User: The target is an OmpR/PhoB-type domain-containing protein from Erwinia persicina: MLFKEEWRSKSLESEEKGMYLINDKVLFIPKERVLVNYSLKSNRKQNIIKLRKTASRLLYLLLTKFEEDFVSADYILYEVWDSYGLSSSEQALRRSINRVNTILREMDVDDNAIVKVDRKGYKINNVKKIFPCVLCELYAKCKAL

The starting design is a 90-residue minibinder: SKEKMKQLLKFAMEAFEELKRQGQLNDVNAEEFRNNLLKLMSTPDEDMDQVVIDYLQSLNEKGVPPEQLAIVAQMFMIAKSTIERIRAQQ

This is the structural model for those sequences.
Amino acid sequence: MLFKEEWRSKSLESEEKGMYLINDKVLFIPKERVLVNYSLKSNRKQNIIKLRKTASRLLYLLLTKFEEDFVSADYILYEVWDSYGLSSSEQALRRSINRVNTILREMDVDDNAIVKVDRKGYKINNVKKIFPCVLCELYAKCKAL
Amino acid sequence: SKEKMKQLLKFAMEAFEELKRQGQLNDVNAEEFRNNLLKLMSTPDEDMDQVVIDYLQSLNEKGVPPEQLAIVAQMFMIAKSTIERIRAQQ
């Protein structure tokens, strides 16, 4: 029985992922790689922004570890770049952090949500995890249409 | 593809009713949810984001808690993605 291999494939695509609320303003939906801010009433161009795959993985990794003091730069480089066969660098990490912070500021998240922790790594602040539940079946049924 | 749209509506309403039965969507009106989903299904791809945001904003203005808004948002983003895929199959 290949539970570990099957589990890994299931975890990446079918396992229900939590949703995260950033600064009580921006919802991140990992399965759709989207950020949603439903409280913006200005004439901003987009209340919904879809992230590139690498940026989405970076944000999701930090969100899943929001309770930790920091996530090390080496761990981020491995999990977001190396494990996906991408070339990694500290510069690529810094650029991706800056891009995600810029997107979040454009969605009215004050200051940088993701902060550098003194030569240790990065952390994201003001996060709540939202557990619905029960949308894996809906997703699976809809994907079959 | 009218048949696939009917199935999408059926699946979404079944999930909605189950979540409501579990107490996870108590403040979300079922008829309003259904009507907005039908509106989404009749909206061109380029305008669907605005339909989703308008509905979520209306729920937010009524005081629907953030956890329920997140669930509705996820359901509507699943629906939007599915509609786009169904339409692309033609």

Where does it sit?

Expert: Binder helices 1 and 4 lie against the target's C-terminal stretch, including Leu135, Leu138, Cys142 and Leu145. Helices 3 and 4 cover target strand residues such as Ile29, Val34 and Ile48, along with Tyr38 in a loop. All structures and binding effects discussed here come from computer prediction, not from experiments.

User: Met75 in binder helix 4 packs on target Leu135 and Leu138. What does Met75→His do?

Expert: It is predicted to strengthen binding, and this design becomes the current lead. His75 touches the same leucines, while binder Leu19 reaches target Leu135 and binder Glu61 loses its salt bridge to target Lys41. These contacts don't clearly explain the gain.

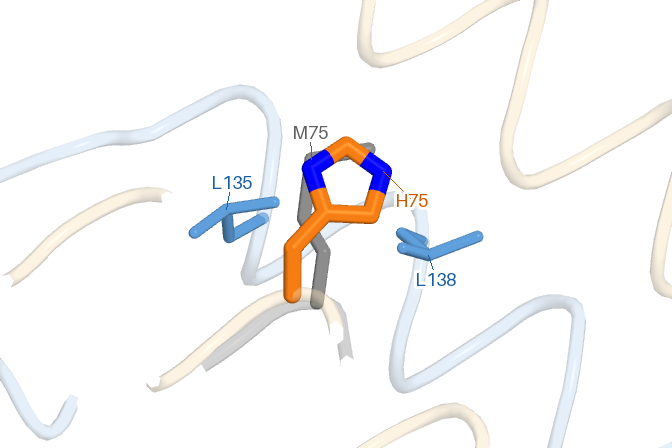
Met75→His beside target Leu135 and Leu138, with the old side chain gray, the new one orange and target residues blue. These views use one predicted model apiece and draw its polar contacts as dashes; the text follows the consensus of the predictions, so the two can differ.

User: In helix 4, Glu67 pairs with target Lys128, Ala70 touches Leu27, and Ala73 grazes Leu27 and Ile29. What about Glu67→Met/Ala70→Tyr/Ala73→Leu?

Expert: The trio is predicted to weaken binding sharply. Tyr70 reaches target Leu21, Leu27, Tyr38 and the Lys25 backbone, and Leu73 meets Val36, but Met67 has no lasting partner. The lost salt bridge or the added bulk could be responsible.

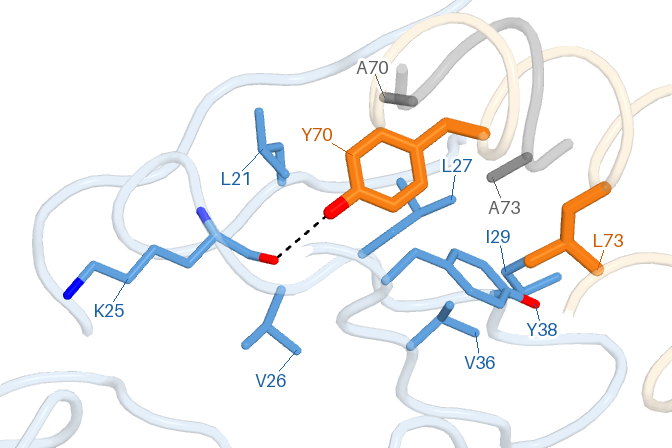
Ala70→Tyr/Ala73→Leu near target Leu21, Lys25, Leu27, Val36 and Tyr38.

User: Arg85, late in helix 4, hydrogen-bonds to the backbone of target Cys142. How does Arg85→Val fare?

Expert: Predicted binding diminishes. Valine makes no stable contact, probably because it is short and has no side-chain hydrogen-bond donor.

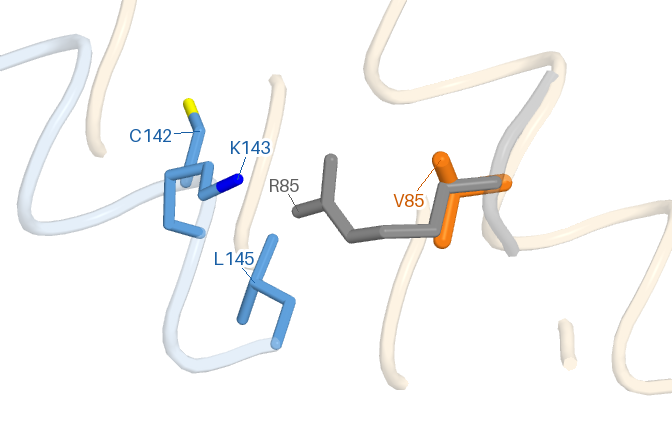
Arg85→Val near target Cys142, Lys143 and Leu145.

User: Ile53 in helix 3 rests on target Asn47 and Ile48. What happens with Ile53→Leu?

Expert: This change is predicted to weaken binding. Leu53 keeps only Asn47, and binder Gln74 and Met77 lose target Ile29 and Val34, respectively. In this setting, the different branching seems to loosen packing across the strands.

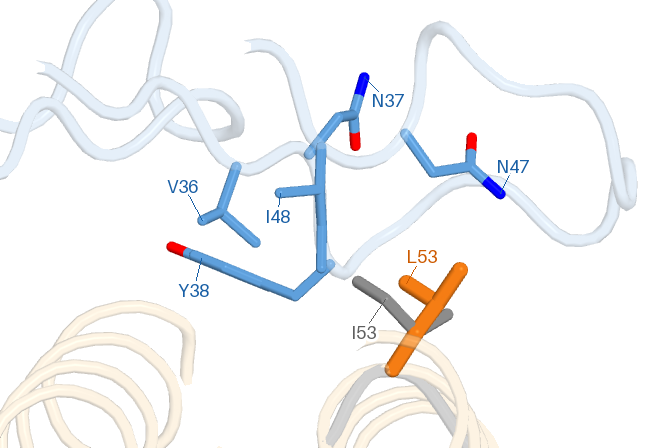
Ile53→Leu near target Tyr38, Asn47 and Ile48.

User: Asp49, also in helix 3, lies against target Ile48. And Asp49→Phe?

Expert: It is predicted to boost binding greatly, making this the current lead. The pose shifts, and Phe49 settles on target Ile29, Glu32 and Val34. An aromatic ring likely suits this largely nonpolar patch better than a carboxylate. Binder Leu19 and Asn60 also gain target Pro132 and Tyr38, though a few other contacts lapse.

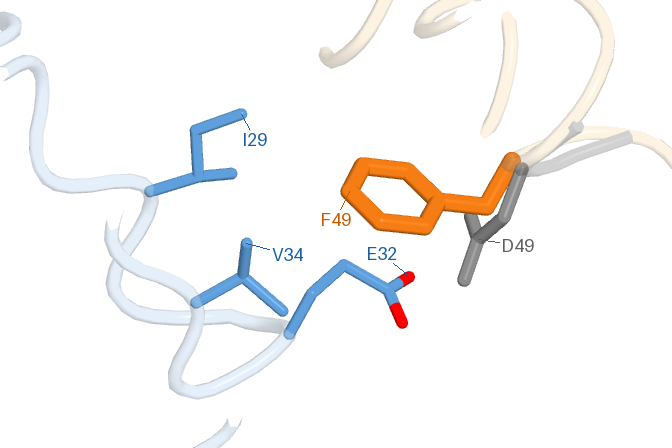
Asp49→Phe with target Ile29, Glu32 and Val34, the old binder laid onto the new pose.

User: Ser81 in helix 4 hydrogen-bonds to target Lys31. What comes of Ser81→Phe?

Expert: Weaker binding is predicted. The ring leans on Lys31, but the hydrogen bond goes, as does binder Glu84's salt bridge to that lysine. Lys31 appears to prefer polar partners.

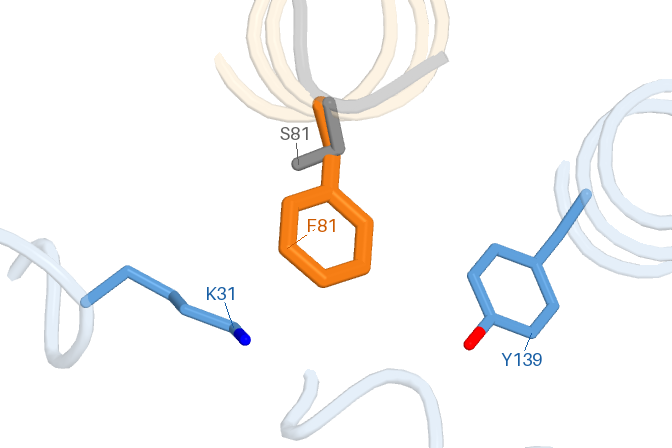
Ser81→Phe near target Lys31 and Tyr139.

User: Phe49 covers its strand patch, Leu56 in helix 3 touches target Tyr38, and Gln74 in helix 4 meets Gly18, Met19 and Leu135. What about Phe49→Leu/Leu56→His/Gln74→Gly?

Expert: Together they are predicted to diminish binding severely. His56 keeps target Tyr38, but Leu49 holds no consistent contact and Gly74 only brushes Met19 and Leu135. Lost packing at both places is plausible, and glycine may also destabilize the helix, though no single change can be blamed.

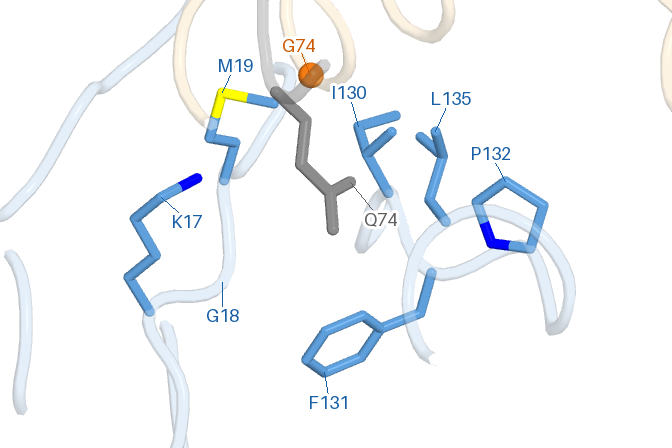
Gln74→Gly near target Gly18, Met19 and Leu135.

User: Phe11 in helix 1 lies on target Lys141 and Leu145. What does Phe11→Asn do?

Expert: Predicted binding is essentially unchanged, so the current lead stays. Asn11 keeps Lys141 and gives up Leu145, suggesting that the ring contributes little here.

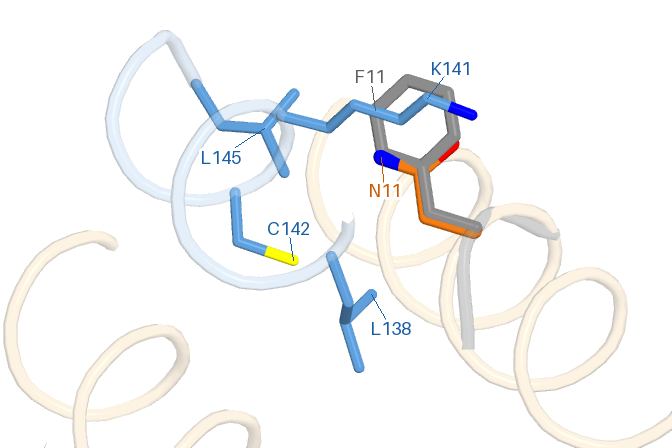
Phe11→Asn near target Lys141 and Leu145.

User: Lys4 in helix 1 and Ile86 in helix 4 both touch target Leu145, while Ile53 rests on Ile48. How does Lys4→Arg/Ile53→Arg/Ile86→Phe do?

Expert: The combination is predicted to weaken binding. Arg53 and Phe86 keep the old partners, while Arg4 scarcely reaches target Leu145. A charge beside nonpolar Ile48 may be costly, but the contacts leave the cause open.

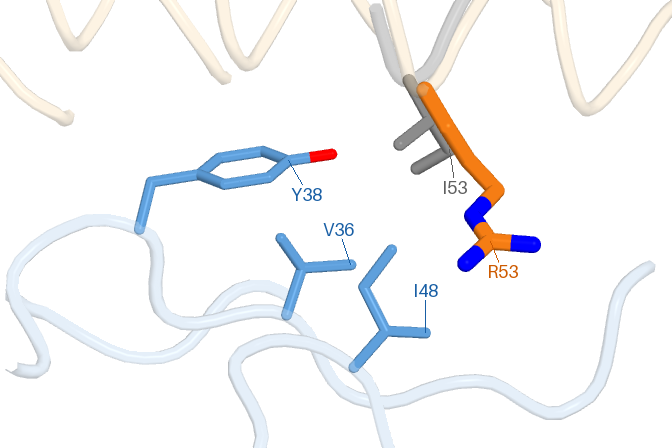
Ile53→Arg near target Val36, Tyr38 and Ile48.

User: Glu18 in helix 1 touches target Val134, and Ser81 and Arg85 bond to Lys31 and Cys142. What about Glu18→Ile/Ser81→Asp/Arg85→Gln?

Expert: The prediction is about level, and the changes aren't kept. Ile18 stays on target Val134, Asp81 forms a salt bridge with Lys31, and Gln85 bonds to the backbones of Cys142 and Leu145. Each replacement seems able to do its predecessor's job.

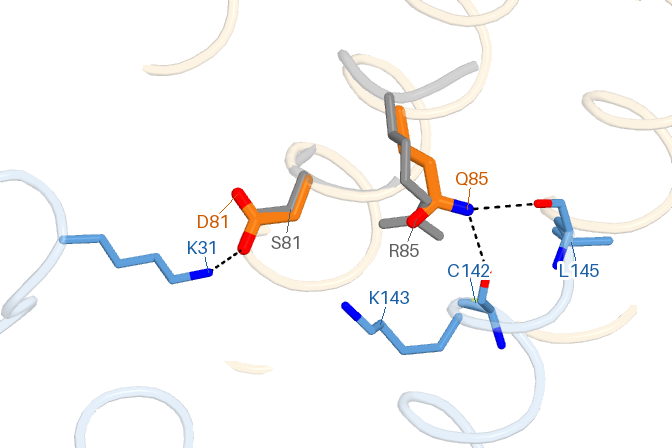
Ser81→Asp/Arg85→Gln with target Lys31, Cys142 and Leu145.

User: Ala12 in helix 1 just grazes target Leu138. What happens with Ala12→Leu?

Expert: Binding is predicted to hold steady. Leu12 packs on Leu138 and binder Leu8 reaches target Leu145, but extra contact along this helix apparently adds little, and the alanine stays.

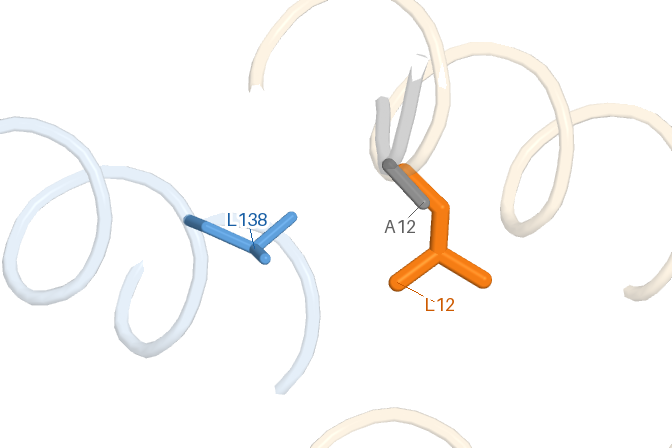
Ala12→Leu beside target Leu138.

User: Arg87 in helix 4 has no regular target partner. And Arg87→Lys?

Expert: No real difference is predicted. Lysine also stays clear of the target and preserves the charge. Binder Gln89 gains a hydrogen bond to the backbone of target Leu145, without evident benefit.

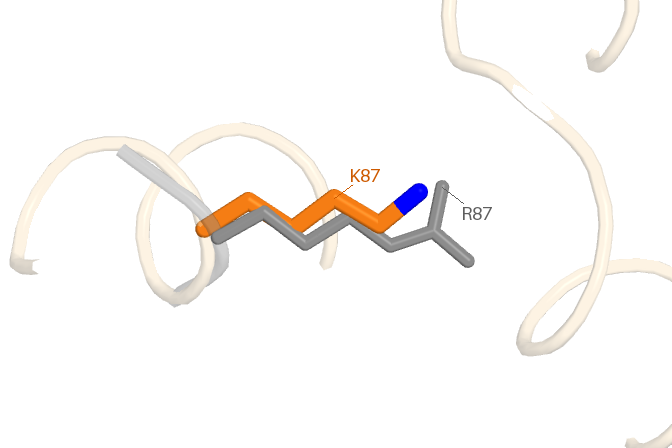
Arg87→Lys, with no target residue close enough to draw.

User: Lys4 touches target Leu145, Phe49 sits on Ile29, Glu32 and Val34, and Leu56 meets Tyr38. What comes of Lys4→Arg/Phe49→Tyr/Leu56→Tyr?

Expert: This design is predicted to weaken binding substantially. Arg4 keeps target Leu145, but Tyr49 retains only Glu32, and Tyr56 leaves Tyr38 and merely skims Val36. The hydroxyl at 49 may fit the nonpolar patch poorly, or the ring at 56 may be too large.

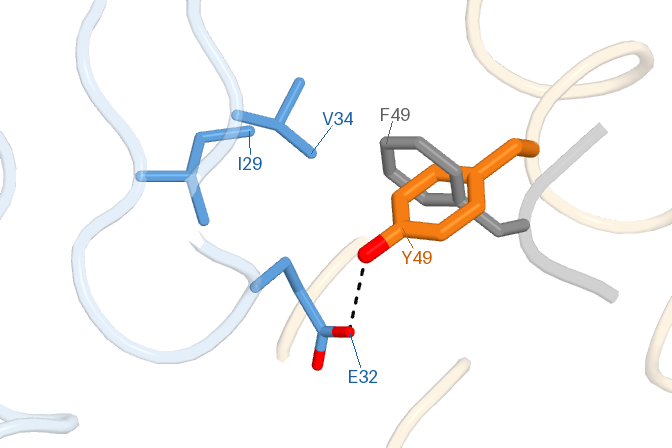
Phe49→Tyr near target Ile29, Glu32 and Val34.

User: Met77 in helix 4 packs on target Met19, Ile29, Lys31 and Glu32. What does Met77→Arg do?

Expert: On its own, it is predicted to diminish binding sharply. Arg77 keeps Met19 and Ile29 but loses Lys31 and Glu32. A positive charge is probably hard to accommodate against these nonpolar side chains, with target Lys31 nearby.

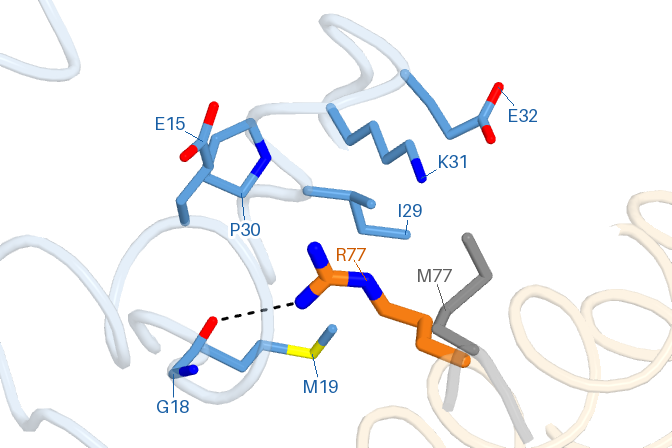
Met77→Arg near target Met19, Ile29, Lys31 and Glu32.

User: Ile53 touches target Ile48, Asn60 in helix 3 packs on Tyr38 and bonds to its backbone, and His75 meets Leu135 and Leu138. How about Ile53→Leu/Asn60→Ser/His75→Met?

Expert: These changes are predicted to strengthen binding, and all three enter the current lead. Leu53 packs on target Ile48 and makes a backbone hydrogen bond with Tyr38. Ser60 still touches Tyr38, without asparagine's bond, and Met75 keeps both leucines. Binder Ala73 also gains target Met19.

No one change can take the credit. Leucine at 53 and methionine at 75 each fared worse in earlier comparisons, so their effects may depend on Ser60 or on the pose adopted with Phe49.

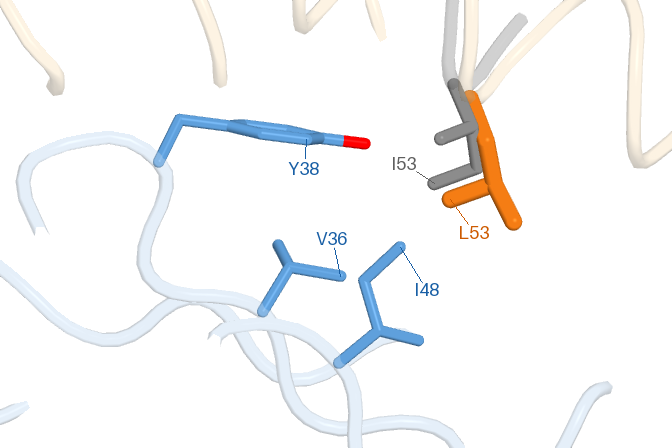
Ile53→Leu with target Val36, Tyr38 and Ile48.

User: Ile71 in helix 4 lies on target Ile130 and Pro132. What about Ile71→Val?

Expert: Predicted binding barely moves, so isoleucine remains. Valine loses Ile130 but keeps Pro132, which appears to be enough.

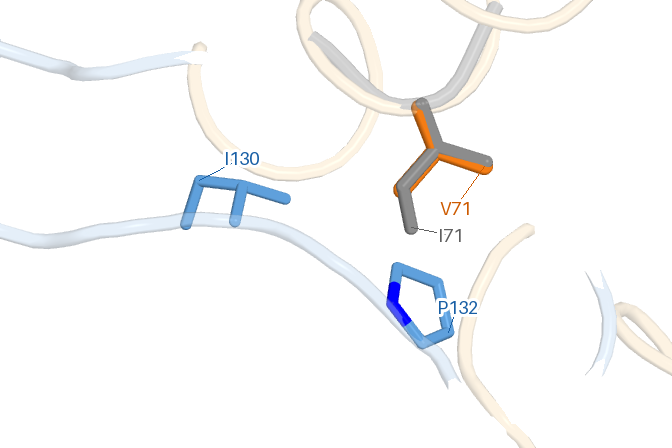
Ile71→Val beside target Ile130 and Pro132.

User: Leu69 in helix 4 only brushes target Leu27 and Tyr38. How does Leu69→Met fare?

Expert: It is predicted to leave binding about the same and isn't adopted. Methionine packs on Tyr38, perhaps adding little because binder helix 3 already covers that ring.

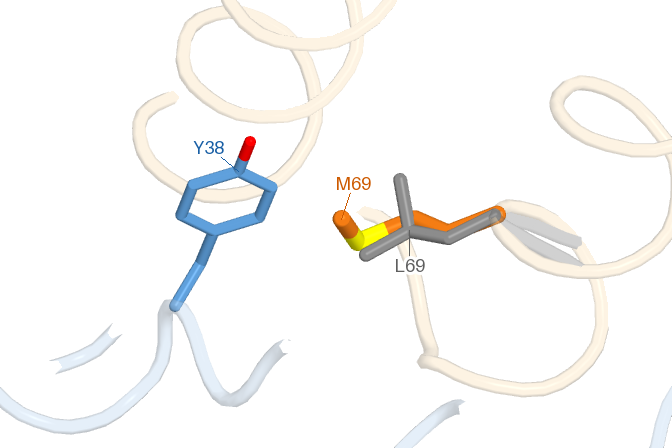
Leu69→Met beside target Tyr38.

User: Ala15 in helix 1 touches target Leu138. And Ala15→Gly?

Expert: Again, no appreciable shift is predicted. Gly15 loses Leu138 and hardly reaches target Val134, so the methyl group seems dispensable. The current lead stands.

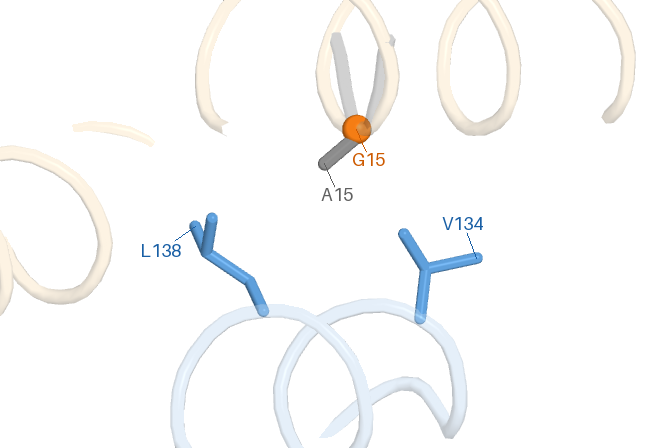
Ala15→Gly near target Val134 and Leu138.

User: Phe49 sits on its patch and Ile71 on target Ile130 and Pro132. Gln74 touches Gly18, Met19 and Leu135 and bonds to the Ile130 backbone. What happens with Phe49→Leu/Ile71→Ala/Gln74→His?

Expert: The set is predicted to weaken binding greatly. Leu49 keeps only target Glu32, and Ala71 just grazes Leu135. His74 holds its packing and adds Phe131, but bonds to the Glu15 backbone instead of Ile130. Reduced nonpolar coverage at 49 and 71 is a likely cause, though the effects can't be separated.

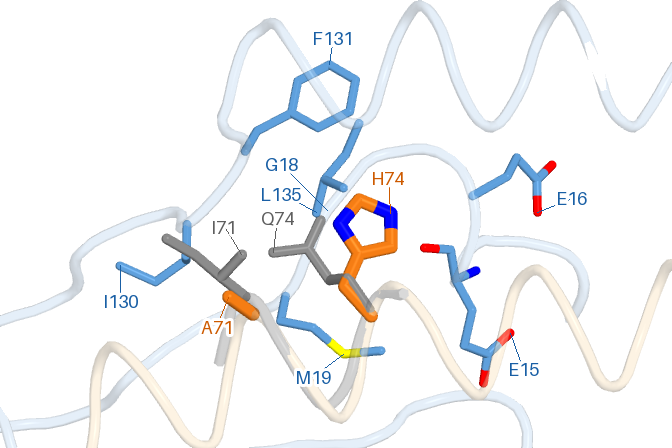
Ile71→Ala/Gln74→His near target Glu15, Met19, Ile130, Phe131 and Leu135.

User: Which design is best overall?

Expert: The one carrying Asp49→Phe/Ile53→Leu/Asn60→Ser, with position 75 back to methionine. It is predicted to bind far more strongly than the start, with a confidently modelled interface: SKEKMKQLLKFAMEAFEELKRQGQLNDVNAEEFRNNLLKLMSTPDEDMFQVVLDYLQSLSEKGVPPEQLAIVAQMFMIAKSTIERIRAQQ

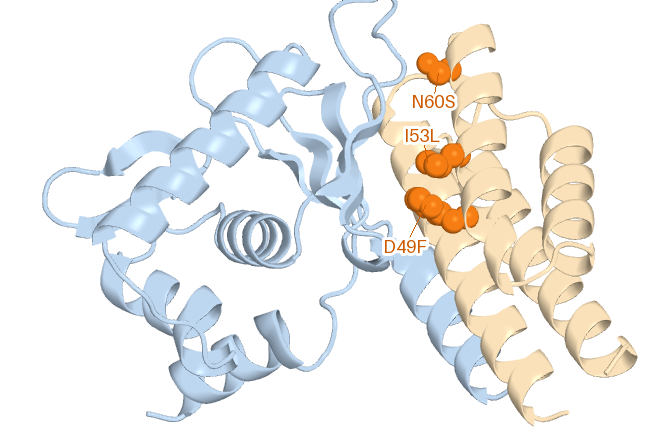
The final complex, target pale blue and binder pale orange, with side chains that differ from the start as orange spheres.

User: What does this target want from a binder?

Expert: The predictions most clearly favor nonpolar coverage around target Ile29 and Val34, with phenylalanine at binder position 49 and methionine rather than arginine at 77. Leucine and tyrosine at 49 appear only in much poorer designs, always alongside other changes.

They also favor polar partners for the target's polar groups: serine, or possibly aspartate, at 81 for Lys31, and a long hydrogen-bond donor at 85 for the Cys142 backbone. Phenylalanine at 81 and valine at 85 are best avoided.

In the best model, binder Leu53, Leu56 and Ser60 cover target Ile48 and Tyr38, Gln74 sits between Met19 and Leu135, and Met75 and Ile78 pack on the C-terminal helix. Combined changes suggest, less firmly, keeping Glu67 for target Lys128, small residues at 70 and 73, and glutamine at 74. Binder positions 11, 12, 15, 69 and 87 tolerate the changes tried, as does 71 with valine, and added contact alone brings no assurance of stronger predicted binding.